Researcher: The target is a PIG-L family deacetylase from Streptomyces: MAGDGSGRLTVTAIGPSGLGTFARRQTAASGGWGEWQPLFGWSAAAPALAVNADGRLEAFSLSPGGARLNHRWQTSPGGDVHPGGEFGEPGIRLVATPTAALDATGRLHVFAVTVAGRIRRRVQSGPSGGWHPWTAFGDRTVAPVVAGTPAL

The starting design is an 81-residue minibinder: HRYDLDDREQATIQVVVPAREGGRRGPLILQVVARPSQFDEAVEALVEAAREDSGADLDEVRRRARAAVERAAERLRRLEQ

Predicted structure:
């Protein structure tokens, strides 16, 4: 299958000690690269990334301690990054950077584990669209995990 | 493409480039989101980004990126079952 409209990749670079997160996009499918542009001005950990059905990058960065979940996105495929804002659930602390995945209808789902071990989910209201509020996902309590460490 | 996976799927491929004496003060983390048909290109995209980090071991970066792709492919296979 040819690319889904652009076929262009975006690489993010996360600097040490919270120096910031940058992204660059291919200038064409399998082509060269554009300039590094800021994605987050400060990042305590590697962001979670996902690409919308329409090719726009979505990025989520968890604050130290897990109390705030910052959200930024491209306003067009490969375009400028919206300054974004708070994506997390008020008063809820997360154990690790969430994960994101597309469903068959083209909607992104974001899954997060709270410090109490509950799974929360946020889903786009339409493909490449805005977001419904956080809701419970399942009814089981899971052991907290560190980002990038498999649950055992 | 060689991964024989549903190309509507996507995965984040991540590589950590270690700090070295005289260079950056800490590790550089590189990430790319790719569909299965793009996994080979994603490996090379991460290597290319790492090339800009003076003195990076590009063979090791490529090995780590390929390993990350294989893990992502295995995760996606389990989801398709």
């Amino acid at each position: 299958m040819a690319g889904d409209g652009s076929g262009r990749l975006t690489v993010t670079a996360i600097g040490p000690s919270g120096l910031g997160t940058f992204a660059r996009r291919q200038t064409a499918a399998s082509g060269g690269w554009g300039e590094w542009q800021p994605l987050f001005g400060w990042s305590a950990a590697a962001p979670a990334l996902a690409v919308n059905a329409d090719g726009r990058l979505e990025a989520f960065s968890l604050s130290p301690g897990g109390a705030r979940l910052n959200h930024r996105w491209q306003t067009s495929p490969g375009g400028d990054v919206h300054p974004g804002g708070e994506f997390g659930e008020p008063g809820i602390r997360l154990v690790a950077t969430p994960t994101a995945a597309l469903d068959a209808t083209g909607r992104l789902h974001v899954f997060a584990v709270t410090v109490a071990g509950r799974i929360r989910r946020r889903v786009q209201s339409g493909p490449s669209g805005g977001w419904h509020p956080w809701t419970a996902f399942g009814d089981r309590t899971v052991a907290p995990v560190v980002a990038g460490t498999p649950a055992l | 493409h060689r991964y024989d996976l549903d190309d509507r799927e996507q995965a984040t491929i991540q590589v950590v480039v270690p700090a070295r004496e005289g260079g950056r003060r800490g590790p550089l983390i590189l990430q790319v989101v790719a569909r299965p048909s793009q996994f080979d290109e994603a490996v090379e995209a991460l290597v290319e980004a790492a090339r800009e980090d003076s003195g990076a071991d590009l063979d090791e970066v490529r090995r780590r990126a390929r390993a990350a792709v294989e893990r992502a492919a295995e995760r996606l296979r389990r989801l398709e079952q």

Where does it sit?

Modeller: All structures and outcomes here are computed rather than measured. The binder's second strand pairs with a target strand, joining binder I29 and Q31 to target I14 and T12 through backbone hydrogen bonds. Its first helix lies across target L9, W33 and W36. The best design so far serves as the template for each variant.

Researcher: In the binder's second strand, P27 grazes target I14, G15 and P16, while I29 rests against target I14. Does P27->L/I29->A improve predicted affinity?

Modeller: No, predicted affinity is about steady, and the template stays. A29 keeps the backbone bond, but it and binder Q31 lose packing against target I14. Binder E21 gains contacts with target P16 and S17, which may compensate.

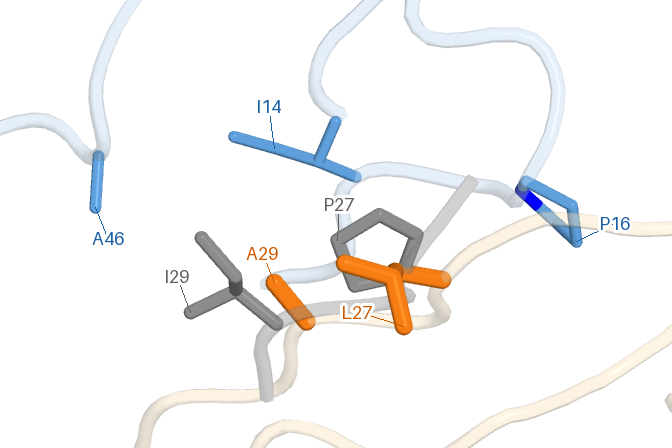
P27->L/I29->A near target I14, P16 and A46, with old side chains gray, new ones orange and target residues blue. Throughout, dashed lines are the polar contacts of just the one model drawn; the text goes by what most predictions agree on, which may be fewer bonds.

Researcher: Binder loop residue D53 has no stable target contact. Would D53->W hurt the modelled grip?

Modeller: No, it is predicted to improve it, and this becomes the template. The pose shifts, and W53 brushes target P16 and L19. A larger side chain, or removal of a negative charge, may suit this nonpolar patch.

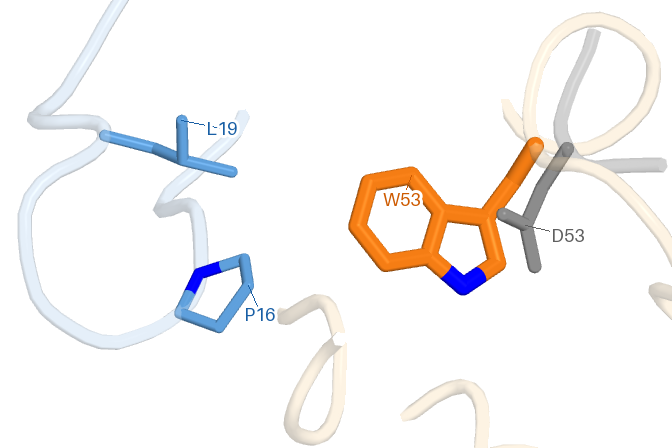
D53->W beside target P16 and L19.

Researcher: In the binder's first helix, Q38 and E41 both touch target L9 and hydrogen-bond to the target's G7 backbone and Q26, respectively. Predict the effect of Q38->F/E41->V on complex formation.

Modeller: It is predicted to be strongly disfavoured. The binder moves, its F38 and R35 meeting target M1 while V41 stays on target L9. Neither new side chain can form the old hydrogen bonds, a likely cost.

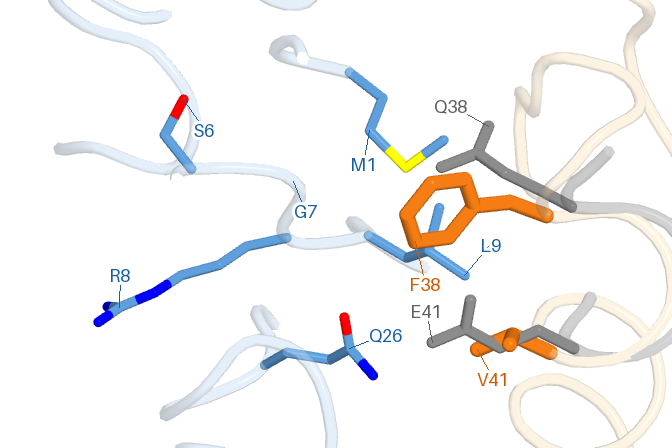
Q38->F/E41->V with target M1, G7, L9 and Q26.

Researcher: Binder Q14, in the first strand, skims target A46. Binder Q31 contacts target I14 and L49 and hydrogen-bonds to the P47 backbone. Does Q14->Y/Q31->Y tighten or loosen the modelled complex?

Modeller: It loosens the modelled complex. In a shifted pose, Y14 has no lasting contact, while Y31 keeps the strand pairing but trades target P47 and L49 for L57 and Q74. Extra packing by binder W53 apparently cannot make up the difference.

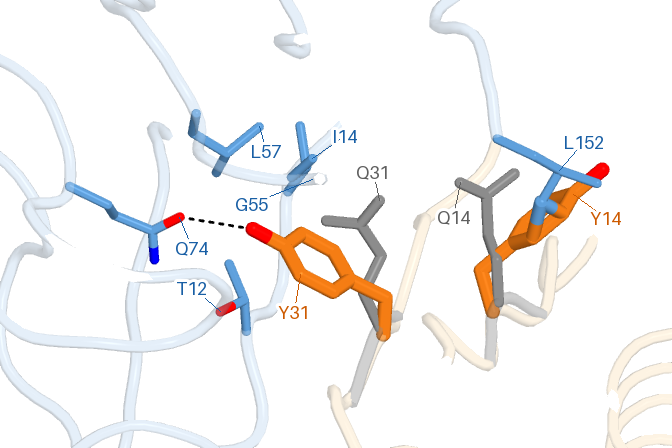
Q14->Y/Q31->Y near target T12, I14, L57 and Q74, with the old binder laid onto the new pose.

Researcher: Binder loop residue Q10 hydrogen-bonds to the target's V51 backbone. Binder helix residue E52 forms a salt bridge with target R24 and a hydrogen bond with W36. Does Q10->W/E52->Q improve predicted affinity?

Modeller: No, predicted affinity drops. The pose changes, with W10 against target V51 and Q52 still bonded to target W36. Losing the backbone bond, the salt bridge or both could be responsible.

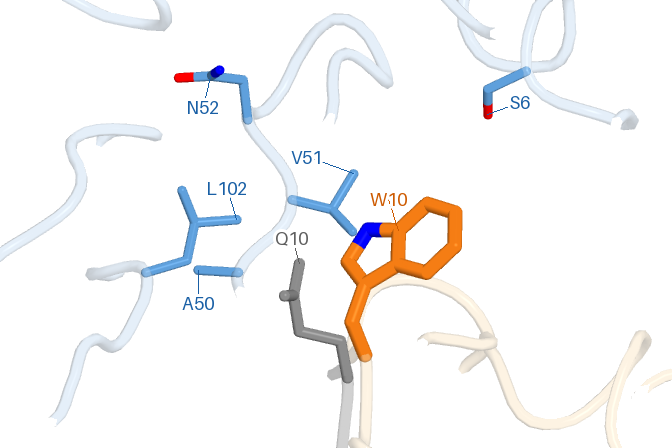
Q10->W near target A50, V51 and L102.

Researcher: On the binder's pairing strand, V32 contacts target L9 and V11, and V33 contacts target L49 and V51. Would V32->Y/V33->N hurt the modelled grip?

Modeller: Yes, predicted binding weakens greatly. No reliable placement emerges, so there are no new contacts to describe. Added bulk and polarity plausibly disrupt these hydrophobic patches.

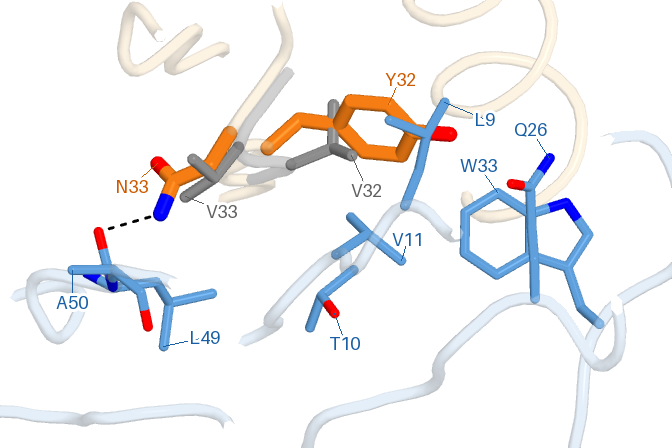
V32->Y/V33->N with target L9, V11 and L49.

Researcher: Binder Q38 engages target G7 and L9, and E48, in the same helix, just reaches target W33. What does Q38->Y/E48->L do to predicted complex formation?

Modeller: It is strongly disfavoured in the prediction. Y38 lies against target G7 and L48 against target W33. I suspect the lost G7 hydrogen bond and L9 packing, though neither mutation is isolated.

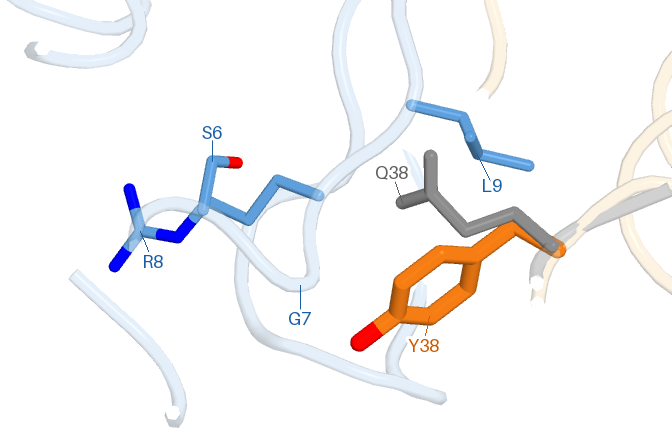
Q38->Y beside target G7, R8 and L9.

Researcher: Binder A50, in the first helix, makes no persistent target contact. In the model, does A50->G tighten or loosen the complex?

Modeller: The modelled complex loosens and the pose shifts. G50 has no stable contact either, so contacts don't explain this. Glycine's flexibility may destabilise the helix.

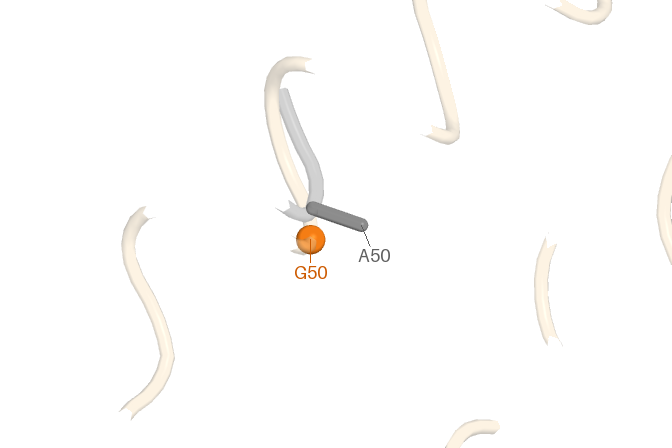
A50->G, with no target residue close enough to draw.

Researcher: Binder Q31 and Q38 hydrogen-bond to the target backbone at P47 and G7. Is Q31->W/Q38->K expected to improve affinity?

Modeller: No, expected affinity falls sharply. W31 keeps the strand pairing and touches target T12, I14, A46 and P47, while K38 touches target L9. The bonds to P47 and G7 vanish, and as the binder moves, its I29 and V33 lose packing. Added surface seems a poor substitute for that fit.

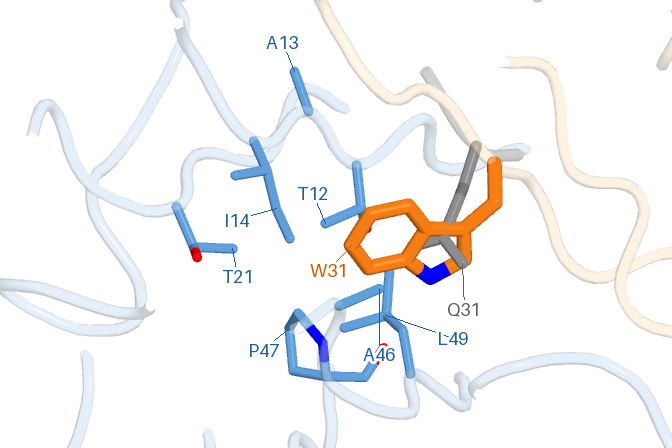
Q31->W among target T12, I14, A46 and P47.

Researcher: Binder helix residue A45 sits against target W33. Would A45->L weaken predicted binding?

Modeller: Yes, predicted binding is far weaker. L45 reaches target L9 and V11 as well as W33, but binder V32 loses its contact with V11. Leucine probably crowds a space that alanine fits.

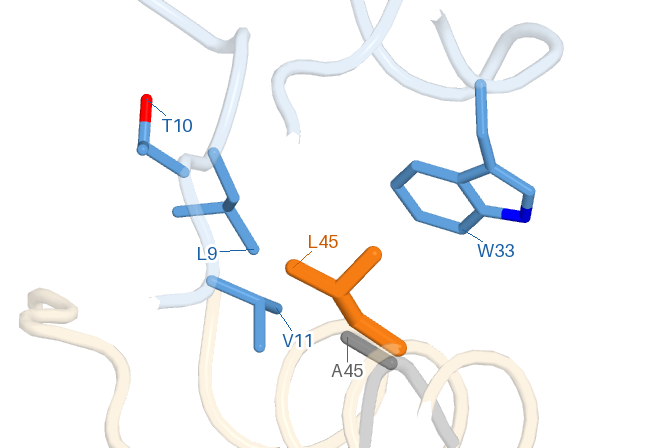
A45->L among target L9, V11 and W33.

Researcher: Binder I29 pairs with and leans on target I14, and binder Q38 meets target G7 and L9. Predict how I29->N/Q38->F affects complex formation.

Modeller: It is predicted to be heavily disfavoured. N29 preserves the contacts with target I14, whereas F38 merely rests on target G7. That again suggests a cost at position 38, although asparagine may also suit the strand poorly.

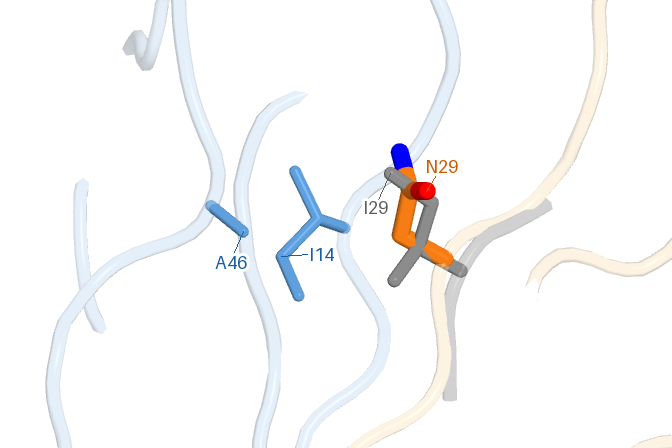
I29->N near target I14 and A46.

Researcher: Binder V33 nestles against target L49 and V51. Does V33->N alone tighten or loosen the computed complex?

Modeller: It loosens the computed complex. The binder repositions, with N33 touching target P77 and bonding to its backbone, while binder Q31 loses target I14 and P47. A polar amide appears ill suited to the hydrophobic patch valine occupies.

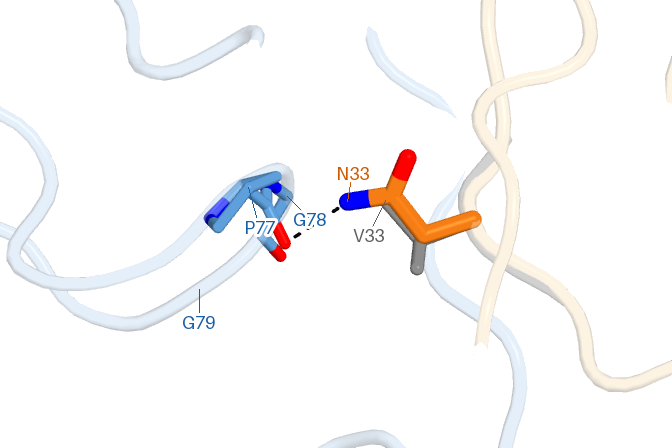
V33->N near target P77, G78 and G79, with the old binder laid onto the new pose.

Researcher: Binder Q14 lightly touches target A46, and binder P27 skims target I14, G15 and P16. Does Q14->E/P27->N improve predicted affinity?

Modeller: Yes, predicted affinity improves, and both mutations join the template. Their own contacts stay light, but the pose shifts and binder E21 meets target P16 and hydrogen-bonds to S17, while binder Q31 leaves target I14. The E21 contacts may help, yet they also arise with P27->L/I29->A without a net gain.

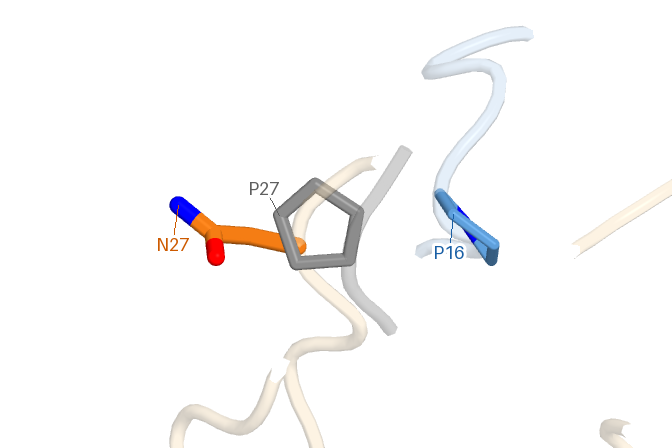
P27->N beside target P16.

Researcher: In this template, binder W53 lies against target A13, G15, P16 and W36. Would W53->R hurt the modelled grip?

Modeller: No, predicted binding holds about steady, and the template keeps W53. R53 only grazes target G15, and binder L28 loses target P16. Aromatic packing thus seems dispensable, and the earlier gain may owe more to replacing aspartate.

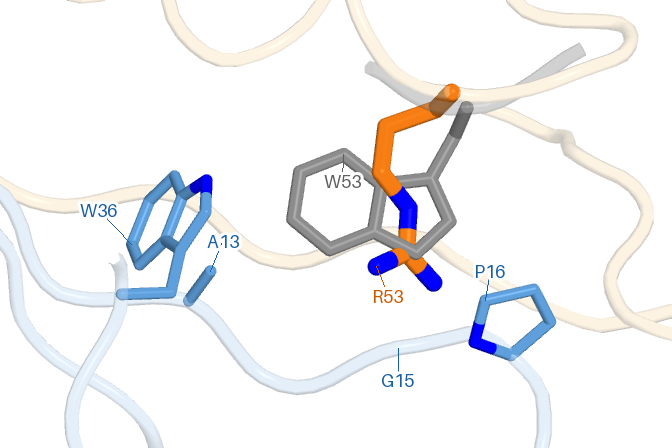
W53->R with target A13, G15, P16 and W36.

Researcher: Binder R20, in the first strand, brushes target P16, and binder V33 contacts target L49 and V51. What is the prediction for complex formation with R20->N/V33->I?

Modeller: It is predicted to be strongly disfavoured. N20 still brushes target P16, and I33 adds target A50. However, binder T12 loses a hydrogen bond to the target's L49 backbone, and binder E52 loses its salt bridge. Isoleucine may be too bulky, but R20->N could also contribute.

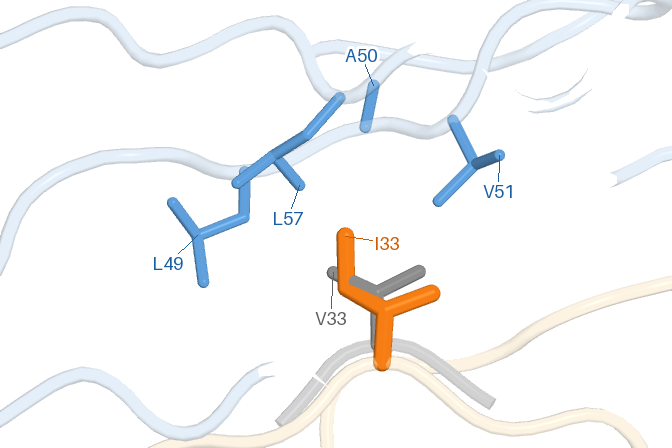
V33->I among target L49, A50, V51 and L57.

Researcher: Binder N27 grazes target I14 through P16, with binder V33 still on target L49 and V51. Does N27->P/V33->P tighten or loosen the modelled complex?

Modeller: It loosens in the model. The pose shifts, P33 retains only target V51, and binder E21 loses target P16 and S17. Those losses apparently outweigh new packing by binder R8 and Q31. Proline may also distort the strand.

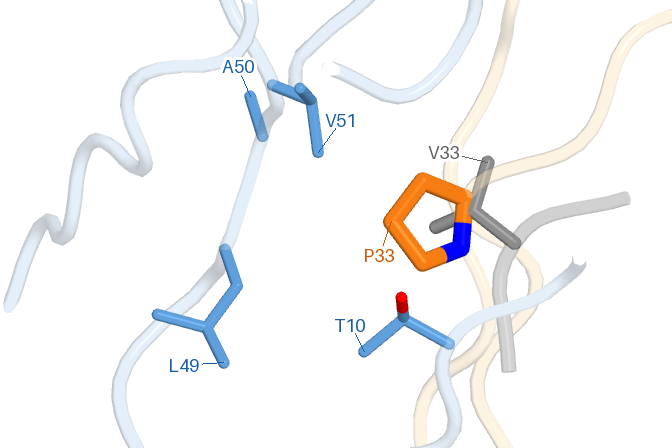
V33->P near target T10, L49 and V51.

Researcher: Binder loop residues H1 and E9 lack stable target contacts. Does H1->S/E9->R raise predicted affinity?

Modeller: Yes, predicted affinity rises, making this the template. Neither new residue contacts the target steadily. Binder R24 gains packing against target S17, while binder E41 loses its contacts with target S30. These changes don't clearly explain the gain.

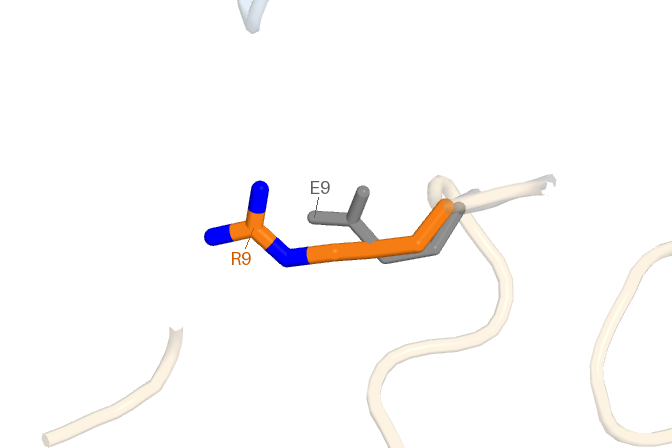
E9->R, with no target residue near enough to draw.

Researcher: Binder Q10 and Q38 hydrogen-bond to the target backbone at V51 and G7, and rest against target V51 and L9. Would Q10->R/Q38->E hurt the modelled grip?

Modeller: Yes, it is predicted to weaken binding. Both new residues keep the packing but lose the hydrogen bonds, suggesting that the glutamine amides matter.

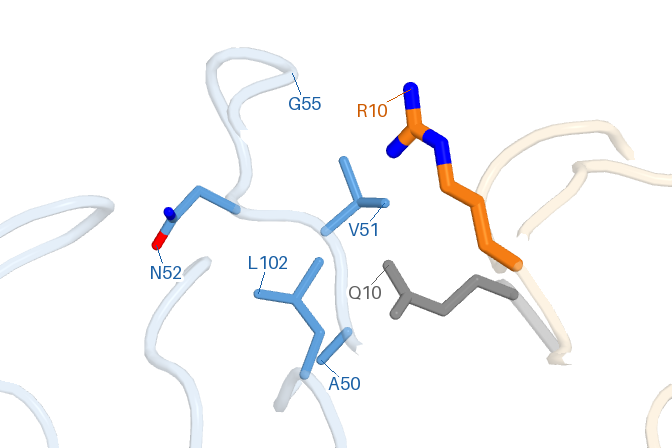
Q10->R near target A50, V51 and N52.

Researcher: Which design is best overall?

Modeller: The one carrying H1->S/E9->R/Q14->E/P27->N/D53->W, which is predicted to bind far better than the start and has a confidently modelled interface: SRYDLDDRRQATIEVVVPAREGGRRGNLILQVVARPSQFDEAVEALVEAAREWSGADLDEVRRRARAAVERAAERLRRLEQ

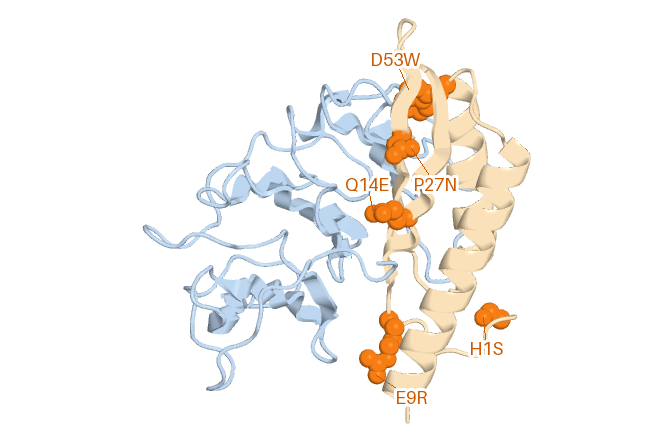
The final complex, with the target pale blue, the binder pale orange and side chains that differ from the start as orange spheres.

Researcher: What does this target want from a binder?

Modeller: The predictions favour a strand paired with target T12 and I14 through binder positions 29 and 31, supported by compact hydrophobic side chains: binder V32 against target L9 and V11, V33 against target L49 and V51, and a small A45 against target W33.

Around that core, they favour glutamines at binder 10, 31 and 38 to bond with the target backbone, and glutamates at 21, 41 and 52 facing target S17, Q26 and R24. That evidence comes from paired mutations and accompanying contact changes, so each residue's share is uncertain. Binder position 53 accepts tryptophan or arginine in place of aspartate, and the gains all come from positions with little or no initial contact.

The predictions argue against extra bulk at binder 45, glycine at 50, replacing valine at 33, and trading hydrogen bonds to the target backbone for aromatic packing.